Interviewer: What surface of the target does this nanobody cover?

Designer: A mostly helical face of large ribosomal subunit protein uL18c, where small and hydrophobic side chains lie among polar and charged ones. Every structure and effect here is computed from a predicted interface, not measured.

Interviewer: The target sequence is: MKLTRKQATQRRHRRVRRKVFGTSERPRLAVFRSHQHIYAQIIDDTQHRTLAASSTLEPSVKNSELSSTSTCAASAIVGQLIAKKALEKGITQVVFDRGGKIYHGRVRTLAEAAREAGLQF

The starting nanobody is: QGQLVESGGGLVQPGGSLRLSCADAGDFFFIYAKAWYRQAPGKERELVARILYIGEATYADFVKGRFTISRDNAKSTLYLQMNSLKPEDTAMYYCARKRRLGGPFDYWGQGTRVTVSA

This is the structural model for those sequences.
């Protein structure tokens, strides 16, 4: 059976949403990386709300004794911070969204630091 | 050189206090969690407390608010303030760190002995 253009588009959108979709009980931990910074958000996709956010732009990261915000060390601190913020709001379980990035380098370091700090995913 | 050197142990009466220190000069992985473990005679080594680079701490249930872990990232030094000590706290206390993020606590110092007796 051949799909119409609309049906194929709906299946693609559903598939993407199904792969990485956060609920109120298990929000999405989304990671975005630029050349100089890394960002993390805890997102409730059912309400389209960001519940917590952290990045290398924060004073607590800039005031750490790091030489650069583009390093795995800086990413680990962001991972610890986003986990702390989530746990303070009672969020212990998340679904991880690496944003299409390979689970490597700064993204991996952020995720592993978040797990070490107590987030489950 | 990444040797962990514990100090501050000793003999103390029940209800007393001790402050343990751990110097970790040359800690290449300073951002990773650090921990205190203890081992009483004939028992397995057990986690007492662990602390993240950002200062967040987790304690074993038996601590019950009596101990405080802290770290001075600038000095690469880890501390354990032990108050209201009990005879069951008698043990060898070890400073520990990880060699990789997400890994086990797999690097220990020689330990410092704490004896709590009437």
């Amino acid at each position: 059976m051949k799909l119409t253009r609309k049906q194929a588009t709906q299946r693609r959108h559903r598939r993407v949403r199904r792969k990485v979709f956060g609920t109120s009980e298990r929000p999405r931990l989304a990671v975005f990386r630029s050349h100089q910074h890394i960002y993390a958000q805890i997102i409730d996709d059912t309400q389209h709300r960001t519940l917590a956010a952290s990045s290398t732009l924060e004073p607590s990261v800039k005031n750490s004794e790091l030489s650069s915000t583009s390093t795995c060390a800086a990413s680990a601190i962001v991972g610890q911070l986003i986990a702390k913020k989530a746990l303070e709001k009672g969020i212990t379980q998340v679904v991880f969204d690496r944003g299409g990035k390979i689970y490597h380098g700064r993204v991996r370091t952020l995720a592993e630091a978040a797990r070490e700090a107590g987030l489950q995913f | 050189q990444g040797q962990l050197v514990e100090s501050g142990g000793g003999l103390v009466q029940p209800g007393g206090s001790l402050r343990l220190s751990c110097a970790d000069a040359g800690d290449f992985f300073f951002i990773y969690a650090k921990a205190w473990y203890r081992q009483a005679p004939g028992k397995e080594r057990e986690l007492v407390a662990r602390i993240l680079y950002i200062g967040e701490a987790t304690y074993a249930d038996f601590v019950k608010g009596r101990f405080t872990i802290s770290r001075d990232n600038a000095k690469s030094t880890l501390y354990l303030q032990m108050n209201s000590l009990k005879p069951e706290d008698t043990a060898m206390y070890y400073c520990a760190r990880k060699r990789r993020l997400g890994g086990p606590f797999d690097y220990w110092g020689q330990g410092t002995r704490v004896t709590v007796s009437a």

Numbering runs sequentially along each chain. Before I order I54G with G102S, does the pair hurt binding?

Designer: Binder I54, in CDR2, rests against target Q80, L81 and K84, with a backbone hydrogen bond to Q80. G102, in CDR3, has no stable contact. Yes, predicted binding suffers, and no reliable pose emerges. Glycine probably sacrifices useful packing, though either swap could be responsible.

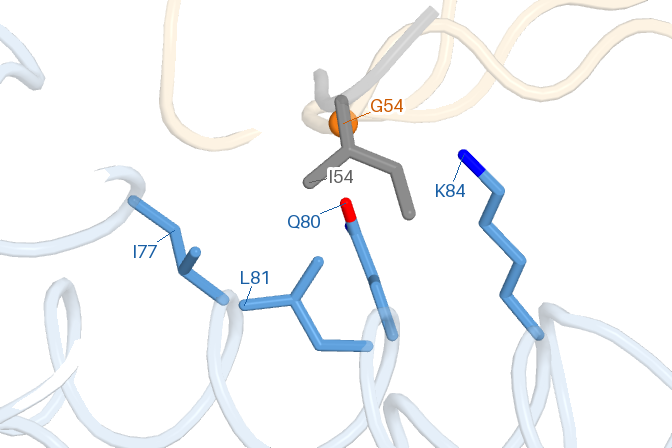
I54G overlaid on the baseline pose near target Q80, L81 and K84, with the old side chain gray, the new residue orange and target residues blue. Each close-up shows one of several predicted models, with close polar atoms joined by dashes; the text goes by what most predictions agree on, which may be fewer bonds.

Interviewer: Is I31L likely to be harmful?

Designer: Binder I31, in CDR1, lies on target A73 and A76, and its backbone bonds to Q80. Yes, the prediction is worse, with the binder's placement uncertain. Leucine branches farther from the backbone and may fit this alanine patch less well.

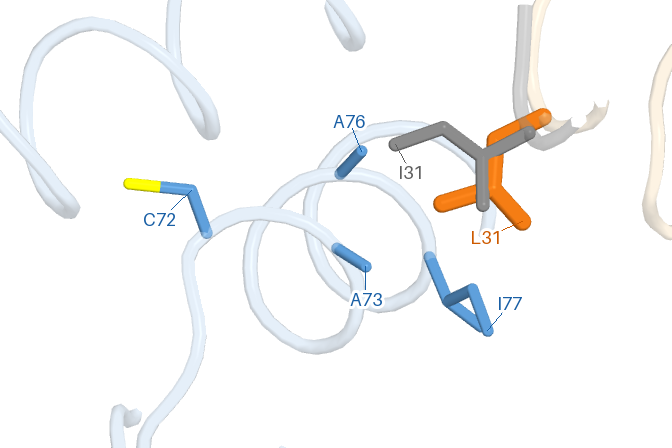
I31L beside target A73 and A76.

Interviewer: Could you say whether R50L is favorable?

Designer: Binder R50, in CDR2, hydrogen-bonds to the backbone of target E116. The swap is predicted to be neutral, so the baseline stays. Leucine makes no lasting contact, and binder K98 stops packing against E116, which suggests the arginine's bond is dispensable.

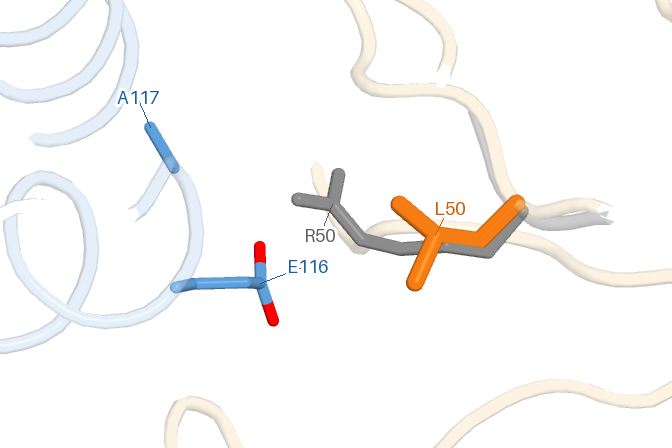
R50L near target E116 and A117.

Interviewer: Do R50K, I54Y and E56D together tend to improve or spoil binding?

Designer: In CDR2, R50 bonds to target E116, I54 covers Q80, L81 and K84, and E56 forms a salt bridge with K84 near the like-charged E88. They tend to spoil predicted binding, leaving no trustworthy pose. Tyrosine may be too bulky, but its effect isn't isolated.

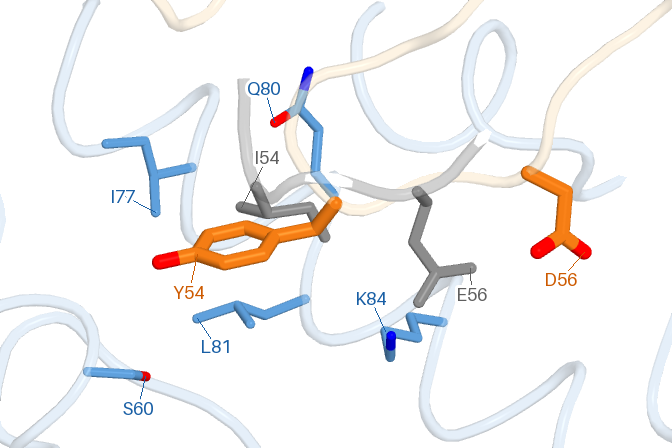
I54Y and E56D near target Q80, L81 and K84.

Interviewer: Does L101A with F105E help or hurt?

Designer: In CDR3, L101 touches target T109 and E112, while F105 has no regular partner. The pair hurts in the prediction, and the pose is unresolved. Lost leucine packing or a loop disturbed by the new charge could explain it.

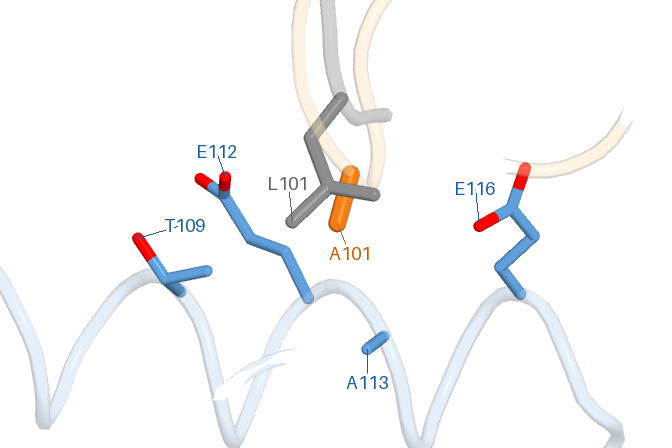
L101A facing target T109, E112 and A113.

Interviewer: How would you classify F29R: enhancing, neutral or detrimental?

Designer: Binder F29, in CDR1, has no consistent target contact. The swap is predicted to be enhancing, and this variant becomes the baseline. Arginine finds no steady partner either, and binder I31 loses its backbone bond to target Q80, so the contacts don't explain the gain.

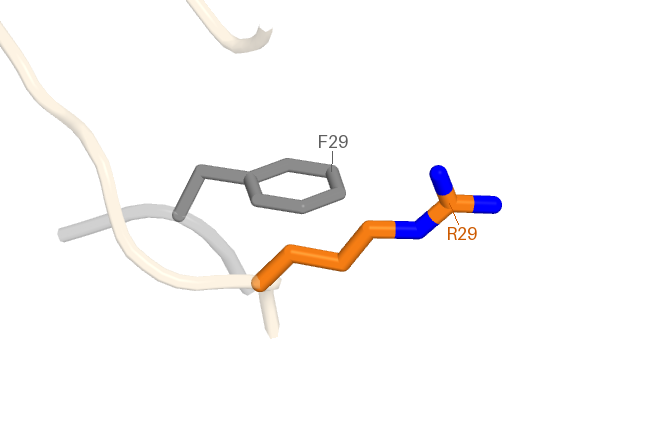
F29R with the old binder overlaid on the new pose and no target residue close enough to draw.

Interviewer: Before I order F30A, does it hurt binding?

Designer: In this baseline, CDR1's F30 sits against target L66, A73 and I77. No, the computed effect is essentially neutral, and F30 stays. Alanine gives up those contacts, so the ring seems to add little in this pose.

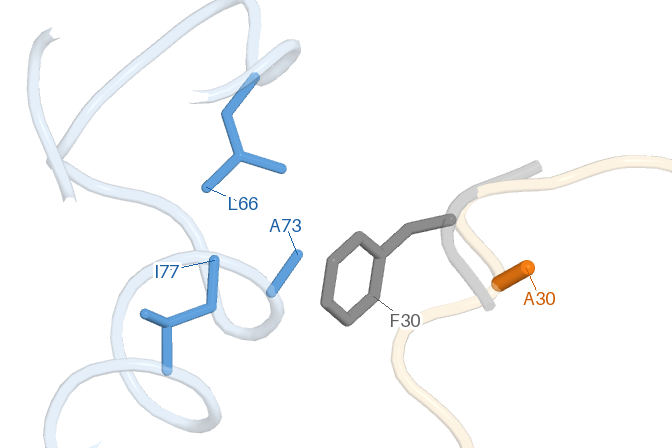
F30A near target L66, A73 and I77.

Interviewer: Is G102K likely to do harm?

Designer: Binder G102 now just grazes target E116. Yes, it is predicted to be harmful. Yet lysine packs and forms a salt bridge with target E112, and binder R50 gains one with E116. The contacts don't account for the loss, though glycine's flexibility may matter to the loop.

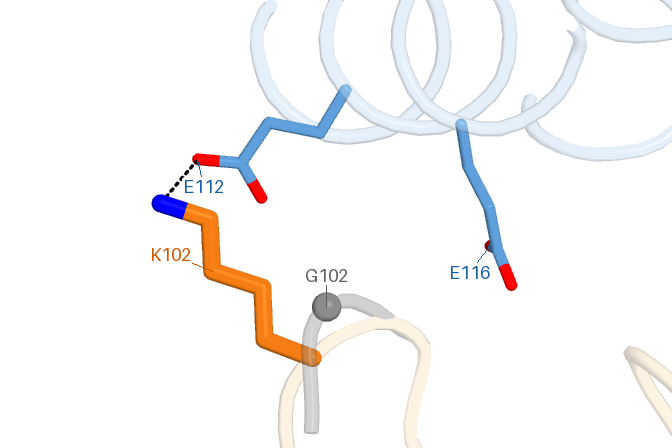
G102K beside target E112 and E116.

Interviewer: Would Y32I be a favorable change?

Designer: Binder Y32, in CDR1, leans on target A76 and bonds through its backbone to Q80. No, it is modelled as unfavorable, with no dependable pose. A branched aliphatic side chain may support this loop less well than the ring.

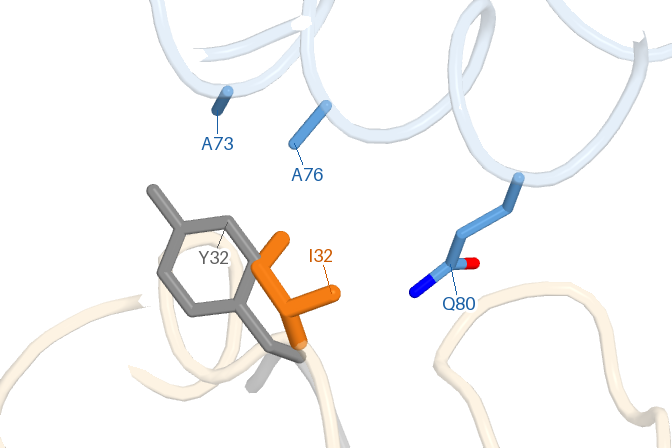
Y32I near target A73, A76 and Q80.

Interviewer: Does E56T with L101S tend to improve binding or spoil it?

Designer: Binder E56 pairs with target K84 close to E88, and L101 spans T109, E112 and A113. The pair tends to improve predicted binding, and both swaps enter the baseline. T56 only brushes K84, while S101 hydrogen-bonds to E112 and touches it and A113. Binder Y32 gains packing on target Q80 and A113 and a bond to E116. Relieving repulsion from E88 may help, but this variant doesn't separate the swaps.

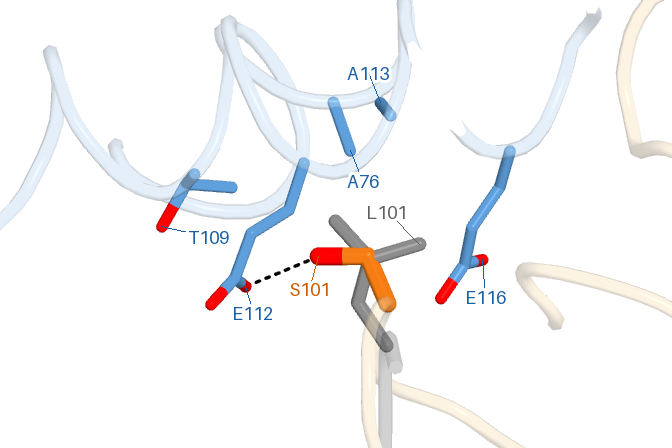
L101S among target T109, E112, A113 and E116.

Interviewer: Do F28T, I31P and R50N help or hurt?

Designer: Neither F28 nor I31 in CDR1 holds a steady contact at this stage, and R50 still bonds to target E116's backbone. They help in the prediction, and all are carried forward. P31 settles on target A73, A76 and I77 with a backbone bond to Q80, while T28 and N50 make no stable contact. Binder F30 shifts from I77 to C72, A76 and T109, and Y32 loses its A76 packing and Q80 backbone bond. Proline may stiffen CDR1 in a suitable shape, though the credit belongs to the set.

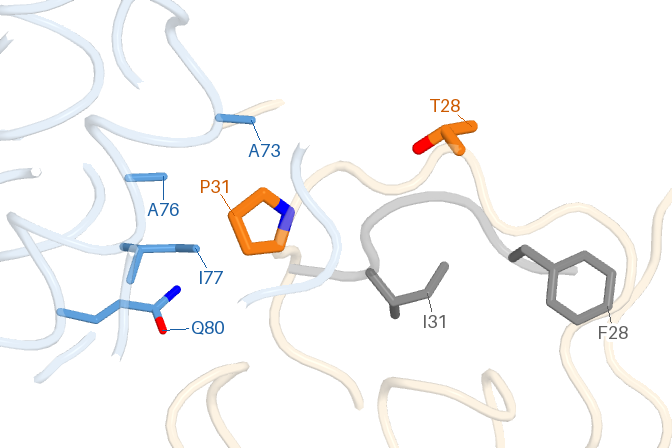
I31P and F28T with target A73, A76, I77 and Q80.

Interviewer: Is L52E enhancing, neutral or detrimental?

Designer: Binder L52, in CDR2, nestles against target Q80 and A117. The swap is predicted to be strongly detrimental, and the binder can't be placed reliably. Burying a charge where leucine packs is probably costly, especially near target E116.

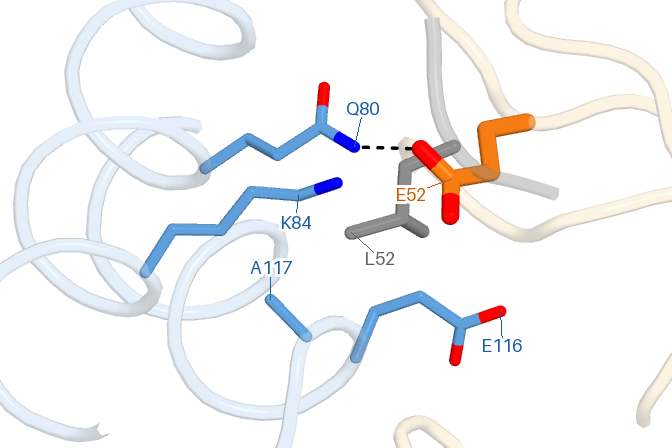
L52E near target Q80, E116 and A117.

Interviewer: Before S101L goes on the order sheet, does it hurt binding?

Designer: Binder S101 hydrogen-bonds to target E112. No, it actually helps predicted binding and joins the baseline. The restored leucine covers T109, E112 and A113, although binder F30 loses touch with T109. Packing seems worth more than serine's bond, which hints that E56T drives the earlier paired gain.

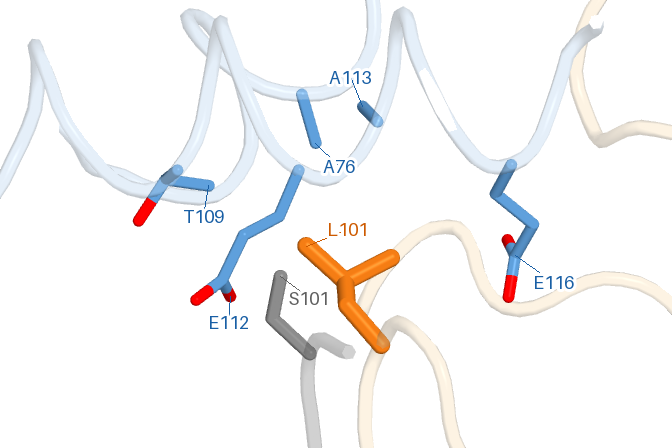
S101L facing target T109, E112 and A113.

Interviewer: Is R29N with L101Y likely to be harmful?

Designer: Binder R29 now skims target E65 and L66, and L101 covers T109, E112 and A113. Yes, binding is expected to weaken. N29 just reaches L66, while Y101 adds target A76, E116 and a hydrogen bond to Q80. Binder F30 loses A76, so tyrosine may crowd it, but removing the arginine could also matter.

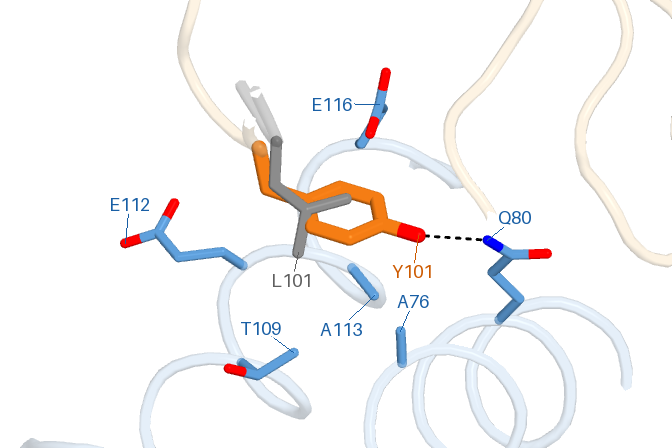
L101Y among target A76, Q80, E112 and E116.

Interviewer: Could you say whether F30M, P31A and Y53F are favorable together?

Designer: Binder F30 covers target C72, A73 and A76, and P31 covers A73, A76 and I77. Y53, in CDR2, touches I77 and bonds to E65's backbone. No, they are predicted to be very unfavorable. M30 merely grazes L66, A31 lacks the A76 contact, and F53 meets S64 and I77 but loses the E65 bond. Backbone bonds from positions 31 and 53 to Q80 survive, so the side chain losses probably matter, in unknown shares.

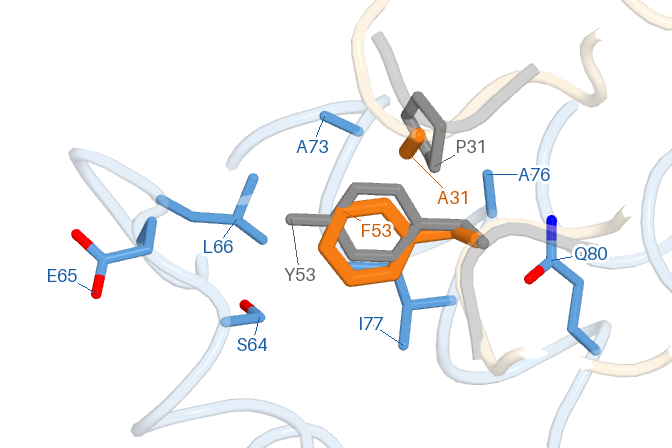
Y53F and P31A near target E65, A76, I77 and Q80.

Interviewer: Does K98H with R100G tend to improve or spoil binding?

Designer: In CDR3, K98 lies against target E116 in a salt bridge, while R100 has no persistent contact. The pair spoils predicted binding badly. H98 offers only a hydrogen bond to E116, G100 finds no partner, and binder G102 loses its backbone bond to E116. The missing charge pair is a plausible cause, though glycine could also loosen the loop.

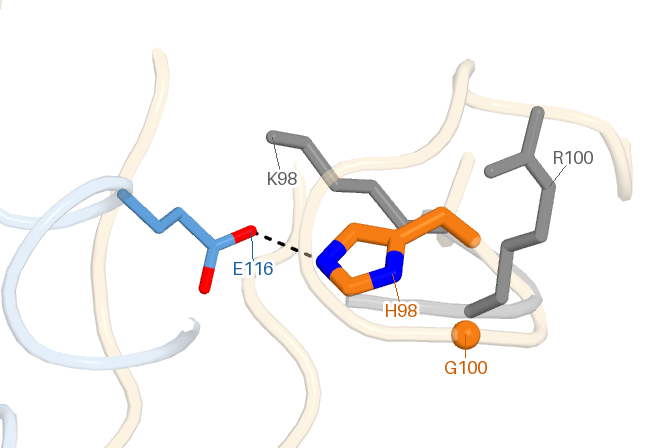
K98H and R100G with target E116.

Interviewer: Which variant comes out best overall?

Designer: The one carrying F28T, F29R, I31P, R50N and E56T, with leucine back at 101. It is predicted to bind far better than the start, with a confidently modelled interface.

Its sequence is: QGQLVESGGGLVQPGGSLRLSCADAGDTRFPYAKAWYRQAPGKERELVANILYIGTATYADFVKGRFTISRDNAKSTLYLQMNSLKPEDTAMYYCARKRRLGGPFDYWGQGTRVTVSA

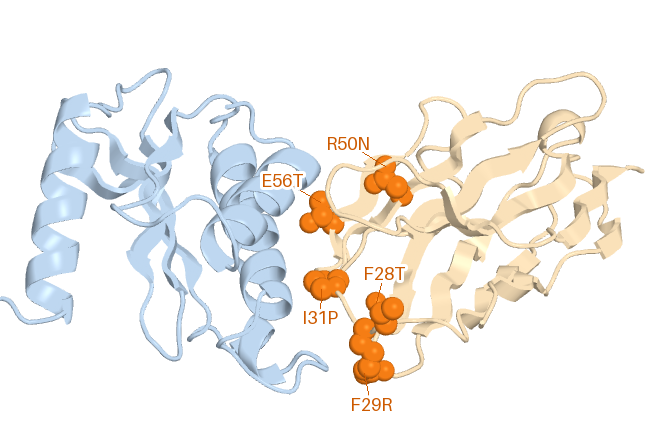
The whole final complex, with the target pale blue, the binder pale orange and side chains that differ from the start as orange spheres.

Interviewer: So what does this target want from a binder?

Designer: The predictions favor well-fitted hydrophobic packing around backbone hydrogen bonds from binder positions 31, 53 and 54 to target Q80. The clearest single-swap evidence supports leucine at 52, against target Q80 and A117, and at 101, against T109, E112 and A113. Single swaps also favor binder R29, Y32 and G102, for less obvious reasons.

Grouped swaps suggest proline at 31 on the alanine patch, tyrosine at 53 reaching target E65, isoleucine at 54 against L81, uncharged threonine at 56, and lysine at 98 paired with E116. Binder F30 packs beside P31, though its own contribution is uncertain, and position 50 seems tolerant.

The predictions argue against an acid at 52, leucine at 31, isoleucine at 32 and lysine at 102, and against assuming that an extra salt bridge or a larger side chain improves the fit.